# Mutating a nanobody against a RelE/ParE family toxin

Our target was a toxin-antitoxin system toxin of the RelE/ParE family.

Target sequence: MKYTVRLSVAAQRDIDALVDYLVVHAGEPVAQAYIDRLQTFLKGFQSFPKRGTVRSEIRDGLRIVGFERSLSIAFTVKGETVYILRVMSGGQELRLYDE

Starting nanobody, numbered sequentially along its chain: EVQLVESGGGVVQPGRSLRLSCAASGFSISDFYMHWVRQAPGKGLEWIGNINDDGTTNYNPSLKSLVTISRDDSTNTLYLQMNSLRAEDTAIYYCARTPWFLQKSPGDIRRALSWGKGTLVTVSS

Here is the predicted structure of the unmutated complex.
Amino acid sequence: MKYTVRLSVAAQRDIDALVDYLVVHAGEPVAQAYIDRLQTFLKGFQSFPKRGTVRSEIRDGLRIVGFERSLSIAFTVKGETVYILRVMSGGQELRLYDE
Amino acid sequence: EVQLVESGGGVVQPGRSLRLSCAASGFSISDFYMHWVRQAPGKGLEWIGNINDDGTTNYNPSLKSLVTISRDDSTNTLYLQMNSLRAEDTAIYYCARTPWFLQKSPGDIRRALSWGKGTLVTVSS
């Protein structure tokens, strides 16, 4: 079975800001390599959706998984869809806004 | 190493058809959004169209009737079929890739950080 992976508007904004940061501070080759690895990781949800730590005490069905010890990815699995809620860099507070 | 190599360019007569290829290595083209973009002499970049990771195609409305984008996942090759070529189609043609999660609109190539070197198409009598 192959799950659909969808990003919330907030998650898209999170990643867009990350790309801007990486291009400015690390240059395009480094940013591209990082984004390639992140894409591969996110596509992995299609086959392995129930990753990470369940944090139902914060929000029913919430899961959080780390990526390369630099990002926390907040997501939920509903039916056959993985919904990526936020992609947060270190030190950011978790904000779970639906958009 | 990520590489994109365009081929199939050359001199072609107006009204004829031409098929360009983009050989990709270092990644699977079915995992990314793949784009064709061109630059005519003295002009900016013009997006031609793309093919999404799921195989859906999108085209620049001004070119939609003249072009077809396809890919062959088994050879990791992207194709651009151009028909009814005109002198204004003279350009360097590039392929590029973008991640599937960063595209705000079909023609958004601002996050295309991997590009080929291009292949020149000259439409001339």
């Amino acid at each position: 079975m192959k799950y659909t992976v969808r990003l919330s508007v907030a998650a898209q904004r999170d990643i867009d800001a990350l790309v801007d940061y990486l291009v400015v501070h690390a240059g395009e080759p480094v940013a591209q390599a990082y984004i390639d690895r992140l894409q591969t990781f996110l596509k992995g949800f299609q086959s392995f959706p129930k990753r990470g730590t369940v944090r139902s005490e914060i929000r029913d069905g919430l899961r959080i998984v780390g990526f390369e010890r630099s990002l926390s990815i907040a997501f939920t699995v509903k039916g056959e869809t993985v919904y990526i809620l936020r992609v947060m860099s270190g030190g950011q507070e978790l904000r779970l806004y639906d958009e | 190493e990520v590489q994109l190599v365009e081929s199939g360019g050359g001199v072609v007569q107006p009204g004829r058809s031409l098929r360009l290829s983009c050989a990709a290595s270092g990644f699977s083209i079915s995992d990314f959004y793949m784009h064709w973009v061109r630059q005519a002499p003295g002009k900016g970049l013009e997006w031609i169209g793309n093919i999404n990771d799921d195989g859906t195609t999108n085209y620049n409305p001004s070119l939609k009737s003249l072009v077809t984008i396809s890919r062959d996942d088994s050879t990791n090759t992207l194709y651009l079929q151009m028909n009814s070529l005109r002198a204004e189609d003279t350009a360097i043609y590039y392929c590029a890739r973008t991640p599937w999660f960063l595209q705000k609109s079909p023609g958004d190539i601002r996050r295309a950080l991997s590009w080929g070197k291009g292949t020149l198409v000259t439409v001339s009598s």

Every structure and binding effect described here was predicted, and none was measured.

## 1. D31I, R111T and L113E

We began with three nanobody mutations. In CDR1, the backbone of D31 had hydrogen-bonded to target Q39. In CDR3, R111 had formed salt bridges with target D16 and D20, while L113 lay against target A31 and Q32.

The result was a large predicted loss, with no reliable placement on the target. Removing a positive charge beside two aspartates was one plausible cause, though no mutation was tested alone.

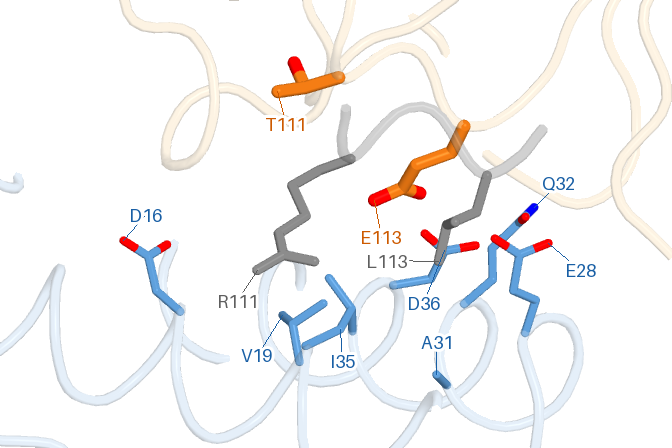
L113E and R111T near target D16, V19, A31 and Q32, with old side chains in gray, new ones in orange and target residues in blue. In every panel, a dashed line is a polar contact in that particular model; a bond that most other predictions lack is treated as absent in the text.

## 2. R97N and L102F

Back on the starting design, our reference, R97 had paired with target D36, and L102 had touched target I15. Replacing both was predicted to be harmful. The model could not settle on a binding geometry, but neutral asparagine could not have kept the salt bridge, which may have mattered.

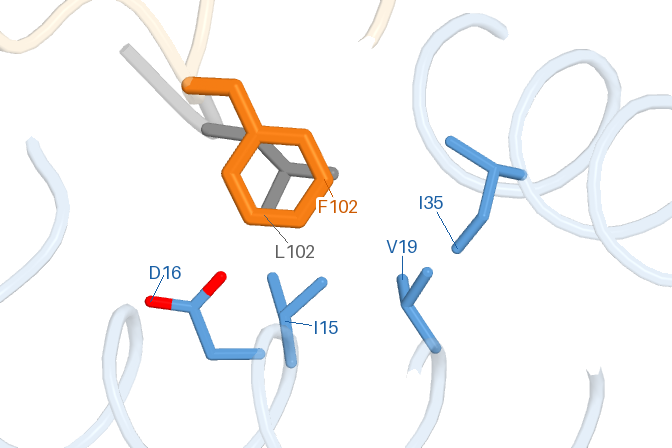
L102F beside target I15, D16, V19 and I35.

## 3. D31M, P99L and L113I

This mutant revisited D31 and L113, neighbors of target Q39 and Q32 respectively, and replaced P99, which had rested on target I35. It was far less likely to bind, by the model, and gave no trustworthy complex. Proline restricts the backbone, so its removal may have changed the shape of CDR3.

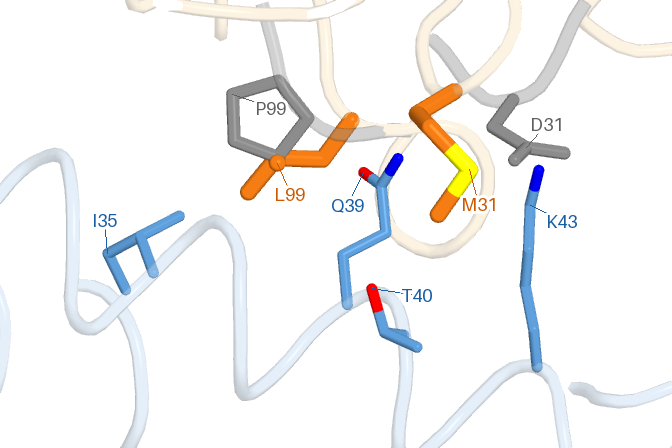
D31M and P99L with target I35, Q39, T40 and K43.

## 4. F32E and F101Y

Next came two nanobody phenylalanines. F32 had leaned on target Q39, while F101 sat among target L7, I15, I35, L38, Q39 and L42.

The pair was predicted to be harmless, without improving on the reference, which we kept. E32 hydrogen-bonded to target Q39 but approached the like charge of D36, effects that may have canceled. Y101 kept much of the hydrophobic packing, though it lost target L38 and L42.

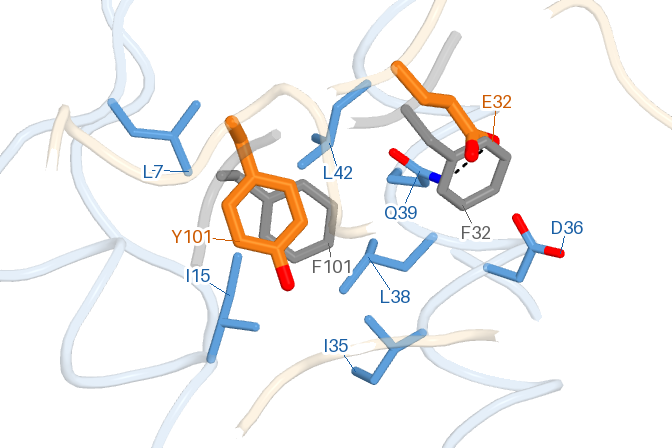
F101Y and F32E with target L7, I15, I35, D36 and Q39.

## 5. F32T, R97Y and F101Y

The same two rings changed again, now alongside R97, the partner of target D36. This was predicted to be very harmful, and the binding mode was unresolved. Since F101Y had just been tolerated, suspicion fell on the other two, particularly the repeated removal of that salt bridge.

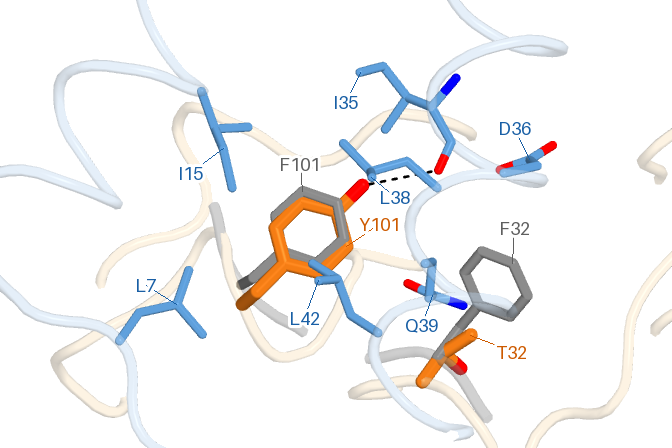
F101Y and F32T with target I15, I35, D36, Q39 and L42.

## 6. F32T

What about F32T alone, which removed the ring lying against target Q39? It was a predicted gain and became the reference.

T32 only grazed target Q39. Elsewhere, nanobody W100 and A112 gained hydrogen bonds to target Q39 and Q32 respectively, while nanobody D31 and R111 gave up hydrogen bonds. The smaller side chain may have let the loops settle differently.

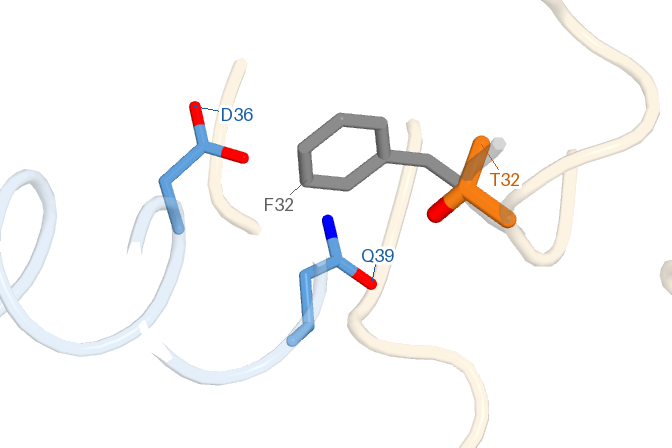
F32T beside target D36 and Q39.

## 7. T32R

That threonine, at the fringe of target Q39, then became arginine. Binding was much less likely, by the model, and no dependable complex emerged. You might have expected attraction to nearby target D36, and the contacts offered no explanation for the loss.

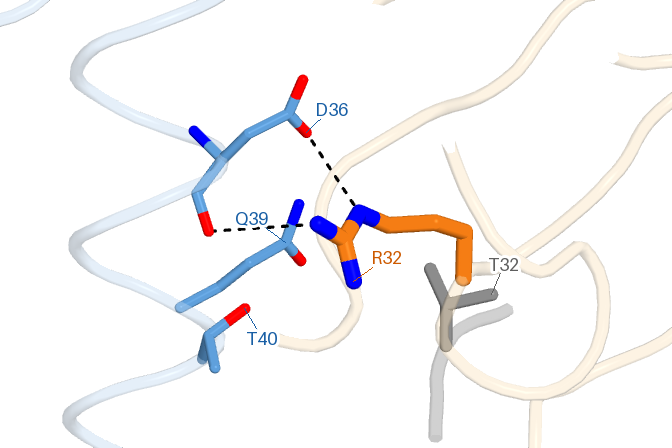
T32R near target D36, Q39 and T40.

## 8. F101Y

Here we added a hydroxyl to F101, in the target's hydrophobic patch around L7, I15 and I35. The prediction was essentially unchanged, and the reference stayed.

Y101 kept those neighbors but lost target L42, suggesting that the patch accepted the ring without rewarding the hydroxyl. This mutant also differed from mutant 5 only in retaining R97, which tied that large predicted loss to R97Y.

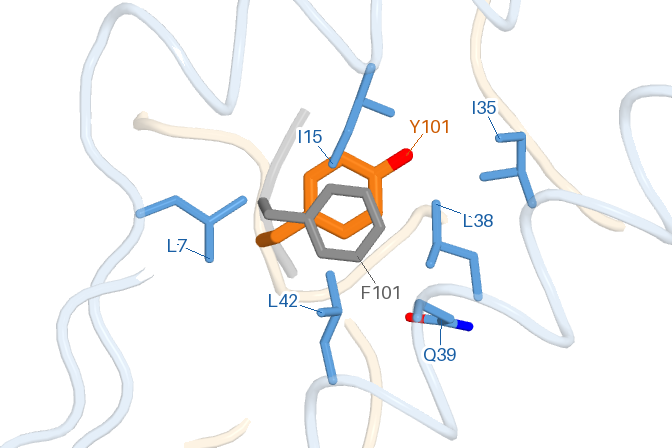
F101Y among target L7, I15, I35, L38, Q39 and L42.

## 9. P99D

Nanobody P99, which had sat against target I35, became aspartate. This brought a large predicted loss and left the nanobody's position uncertain. The mutation both freed the backbone and put a charge beside a hydrophobic residue, and either could have been costly.

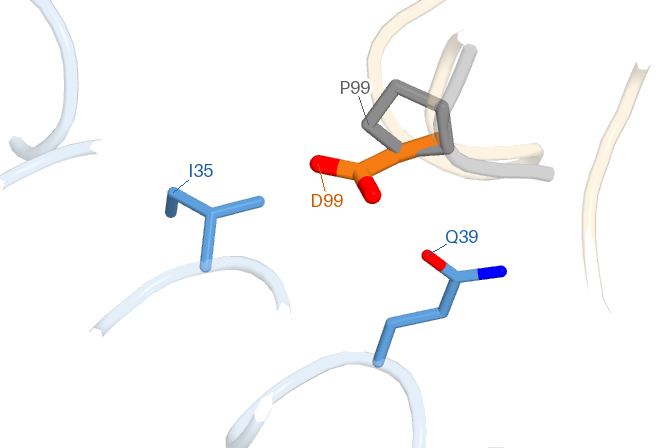
P99D beside target I35 and Q39.

## 10. D31N, P99L and F101Y

In the reference, D31 lightly brushed target Q39 and K43, while P99 and F101 both met target I35. Mutating all three was predicted to be strongly harmful, with no interface reliable enough to inspect. F101Y alone had been neutral, and the earlier proline replacements made P99L the leading suspect.

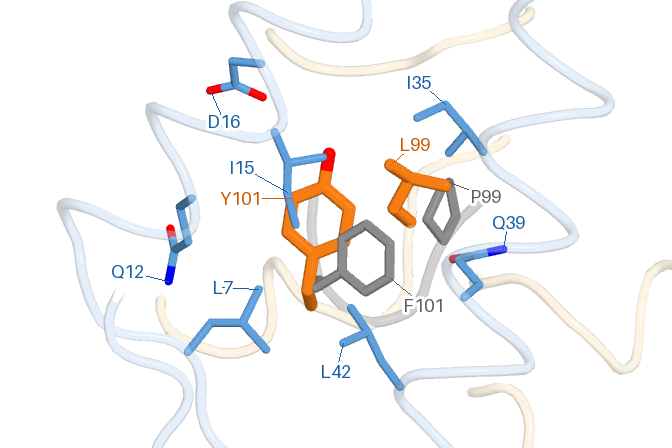
F101Y and P99L with target L7, I15, I35, Q39 and L42.

## 11. D53E

Over in CDR2, D53 had packed against target K43 and formed a salt bridge with it. Lengthening it by one carbon was predicted to be harmful. E53 kept the charge but scarcely contacted the lysine, so this pairing apparently depended on geometry as well.

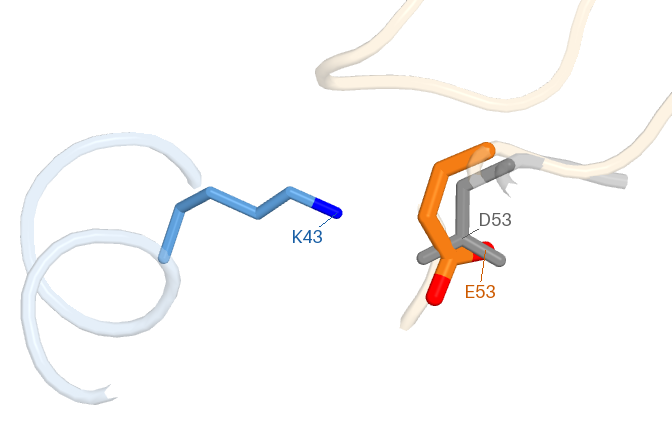
D53E beside target K43.

## 12. P99S

We returned to the proline against target I35, this time with small, uncharged serine. Again the predicted loss was large, and the model found no convincing arrangement. Charge alone therefore could not account for this position's sensitivity. Proline's rigidity, its nonpolar ring, or both seemed necessary.

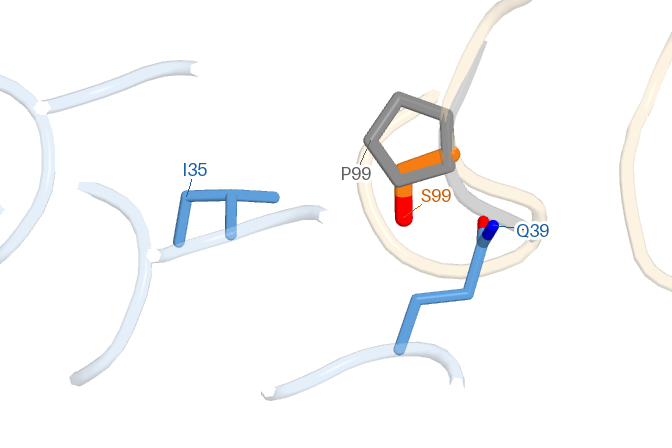
P99S near target I35 and Q39.

## 13. D53Y, T98Y and L113I

Before these mutations, D53 had paired with target K43, T98 had skimmed target Q39, and L113 had touched target Q32 and D36. The mutant was far less likely to bind, by the model, and its placement was unclear. Losing the salt bridge probably contributed, but we could not separate the three effects.

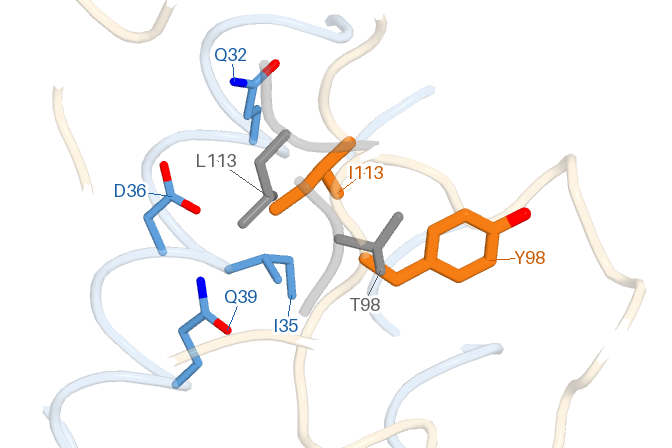
L113I and T98Y with target Q32, I35, D36 and Q39.

## 14. F101L and K104R

Both mutations lay in CDR3, where F101 covered the hydrophobic patch and K104 now hardly reached target D16. Together they were predicted to be helpful, and both joined F32T in the reference.

R104 formed a salt bridge with target D16, packed against Q12 and hydrogen-bonded to its backbone. L101 covered a smaller area, at target I35, L38 and Q39, and its backbone hydrogen-bonded to Q39. Arginine's broad, hydrogen-donating tip offered a plausible explanation, although the credit belonged to the pair.

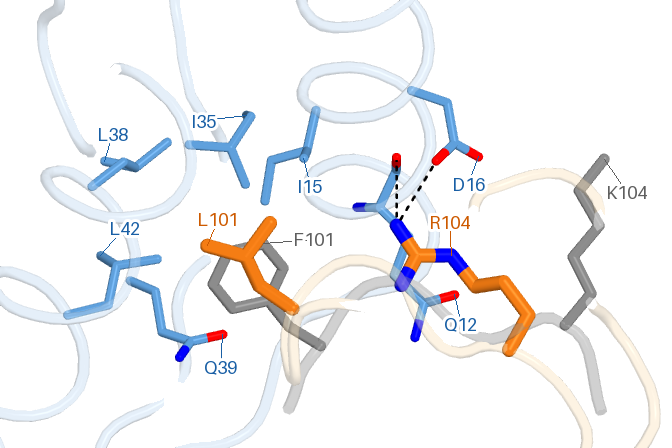
F101L and K104R with target Q12, D16, I35, L38 and Q39.

## 15. Y33W

In CDR1, Y33 had made no lasting contact with the target. Enlarging it to tryptophan was predicted to be harmless, but brought no gain and was not kept. W33 did not engage the target either, which probably explained the indifference.

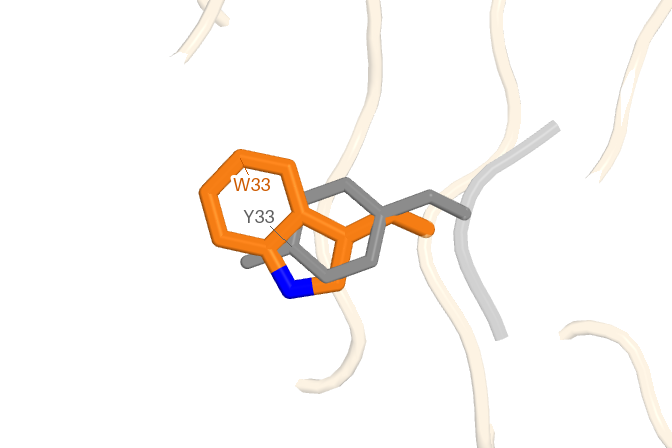
Y33W, with no target residue near enough to be drawn.

## 16. R104Q

Now glutamine replaced the arginine that held target Q12 and D16. This was a predicted loss. Q104 still hydrogen-bonded to target D16, but the salt bridge and the Q12 contacts disappeared. A shorter, neutral donor seemed an incomplete substitute.

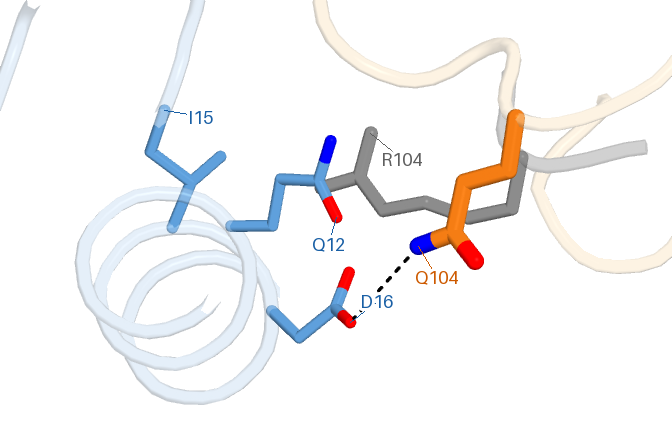
R104Q beside target Q12, I15 and D16.

## 17. L101F and L113V

This mutant restored phenylalanine where L101 had touched target I35, L38 and Q39, and shortened L113, which lay on target Q32. It was less likely to bind, by the model.

F101 added target I15 and L42, and V113 added target I35. However, nanobody W100 lost its backbone hydrogen bond to target Q39, and nanobody V2 left target Q32. Those losses may have outweighed the extra packing, with either mutation potentially responsible.

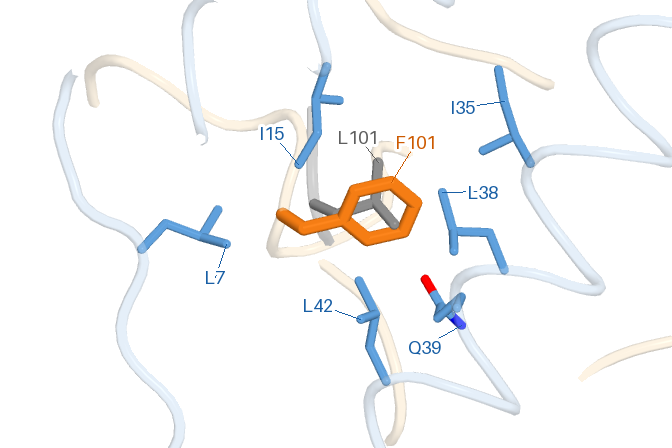
L101F among target L7, I15, I35, L38, Q39 and L42.

## 18. T32F, D54G and N58Y

None of these nanobody residues, T32 in CDR1 or D54 and N58 in CDR2, had consistently touched the target in the reference. The combination was a predicted gain and became the new reference.

The restored F32 lay against target D36, while G54 and Y58 made no persistent contact. That packing may have helped, as might a change in CDR2 shape or charge, but the contacts did not settle it. Recall that removing F32 had been favorable in an earlier background.

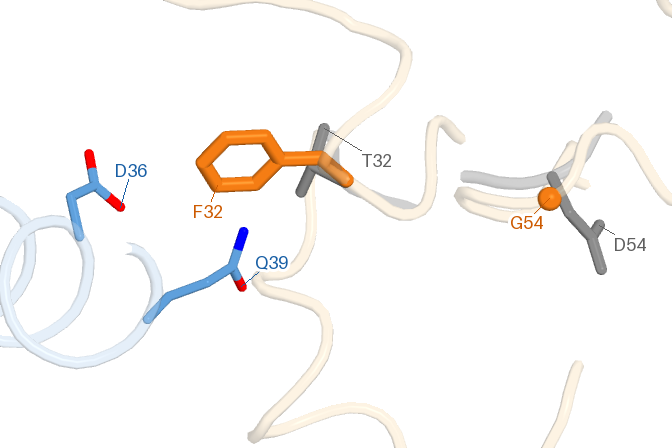
T32F and D54G with target D36 and Q39.

## 19. R104L

Leucine then took the place of R104, the partner of target Q12 and D16. This was predicted to be very harmful. L104 had no stable hold on the target, and a new salt bridge from nanobody R111 to target D16 did not compensate. Together with R104Q, this suggested that the site favored both positive charge and hydrogen bonding.

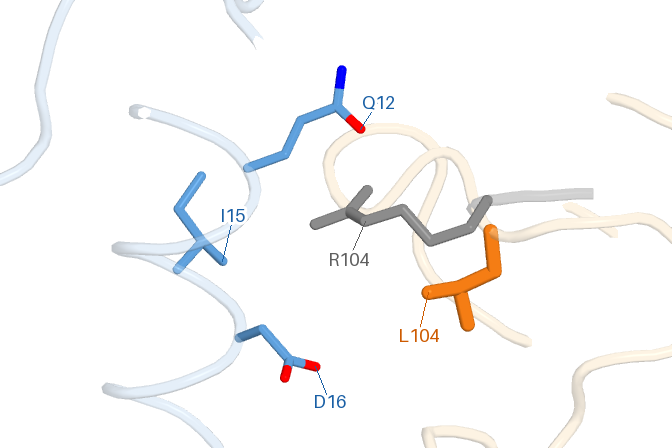
R104L near target Q12, I15 and D16.

## What the predictions favored

The best design was mutant 18, far more likely to bind than the starting nanobody, by the model. It carried D54G, N58Y, F101L and K104R, with position 32 back at phenylalanine.

Its sequence: EVQLVESGGGVVQPGRSLRLSCAASGFSISDFYMHWVRQAPGKGLEWIGNINDGGTTYYNPSLKSLVTISRDDSTNTLYLQMNSLRAEDTAIYYCARTPWLLQRSPGDIRRALSWGKGTLVTVSS

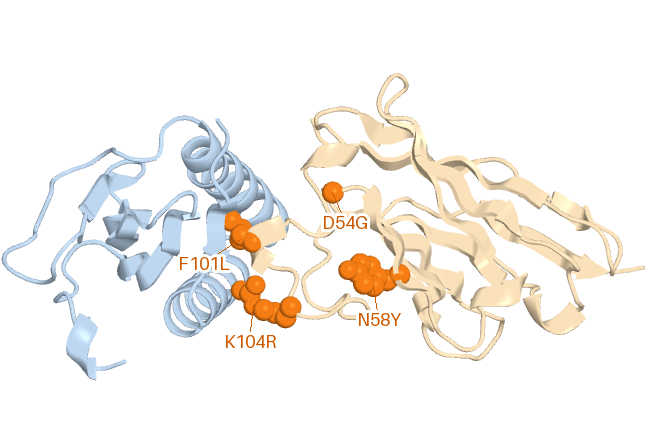
The whole final complex, with the target in pale blue, the nanobody in pale orange and side chains that differ from the start as orange spheres.

So what did this target want? The predictions favored a hydrophobic CDR3 center, with nanobody P99, W100, L101 and L102 covering target V5, V19, I35, L38 and L42. The backbones of nanobody D31 and W100 hydrogen-bonded to target Q39. Position 101 accommodated leucine or an aromatic ring, whereas every mutant lacking P99 fared much worse.

Around that center, they favored complementary charges: nanobody R97, R104 and R111 facing target D16, D20 and D36, and the short nanobody D53 facing target K43. The evidence was clearest at positions 53, 97 and 104, because R111, like L113 against target Q32, was only mutated in combination.

The changes to avoid in the nanobody, by these predictions, were replacing P99, neutralizing those arginines, lengthening D53 and putting arginine at position 32.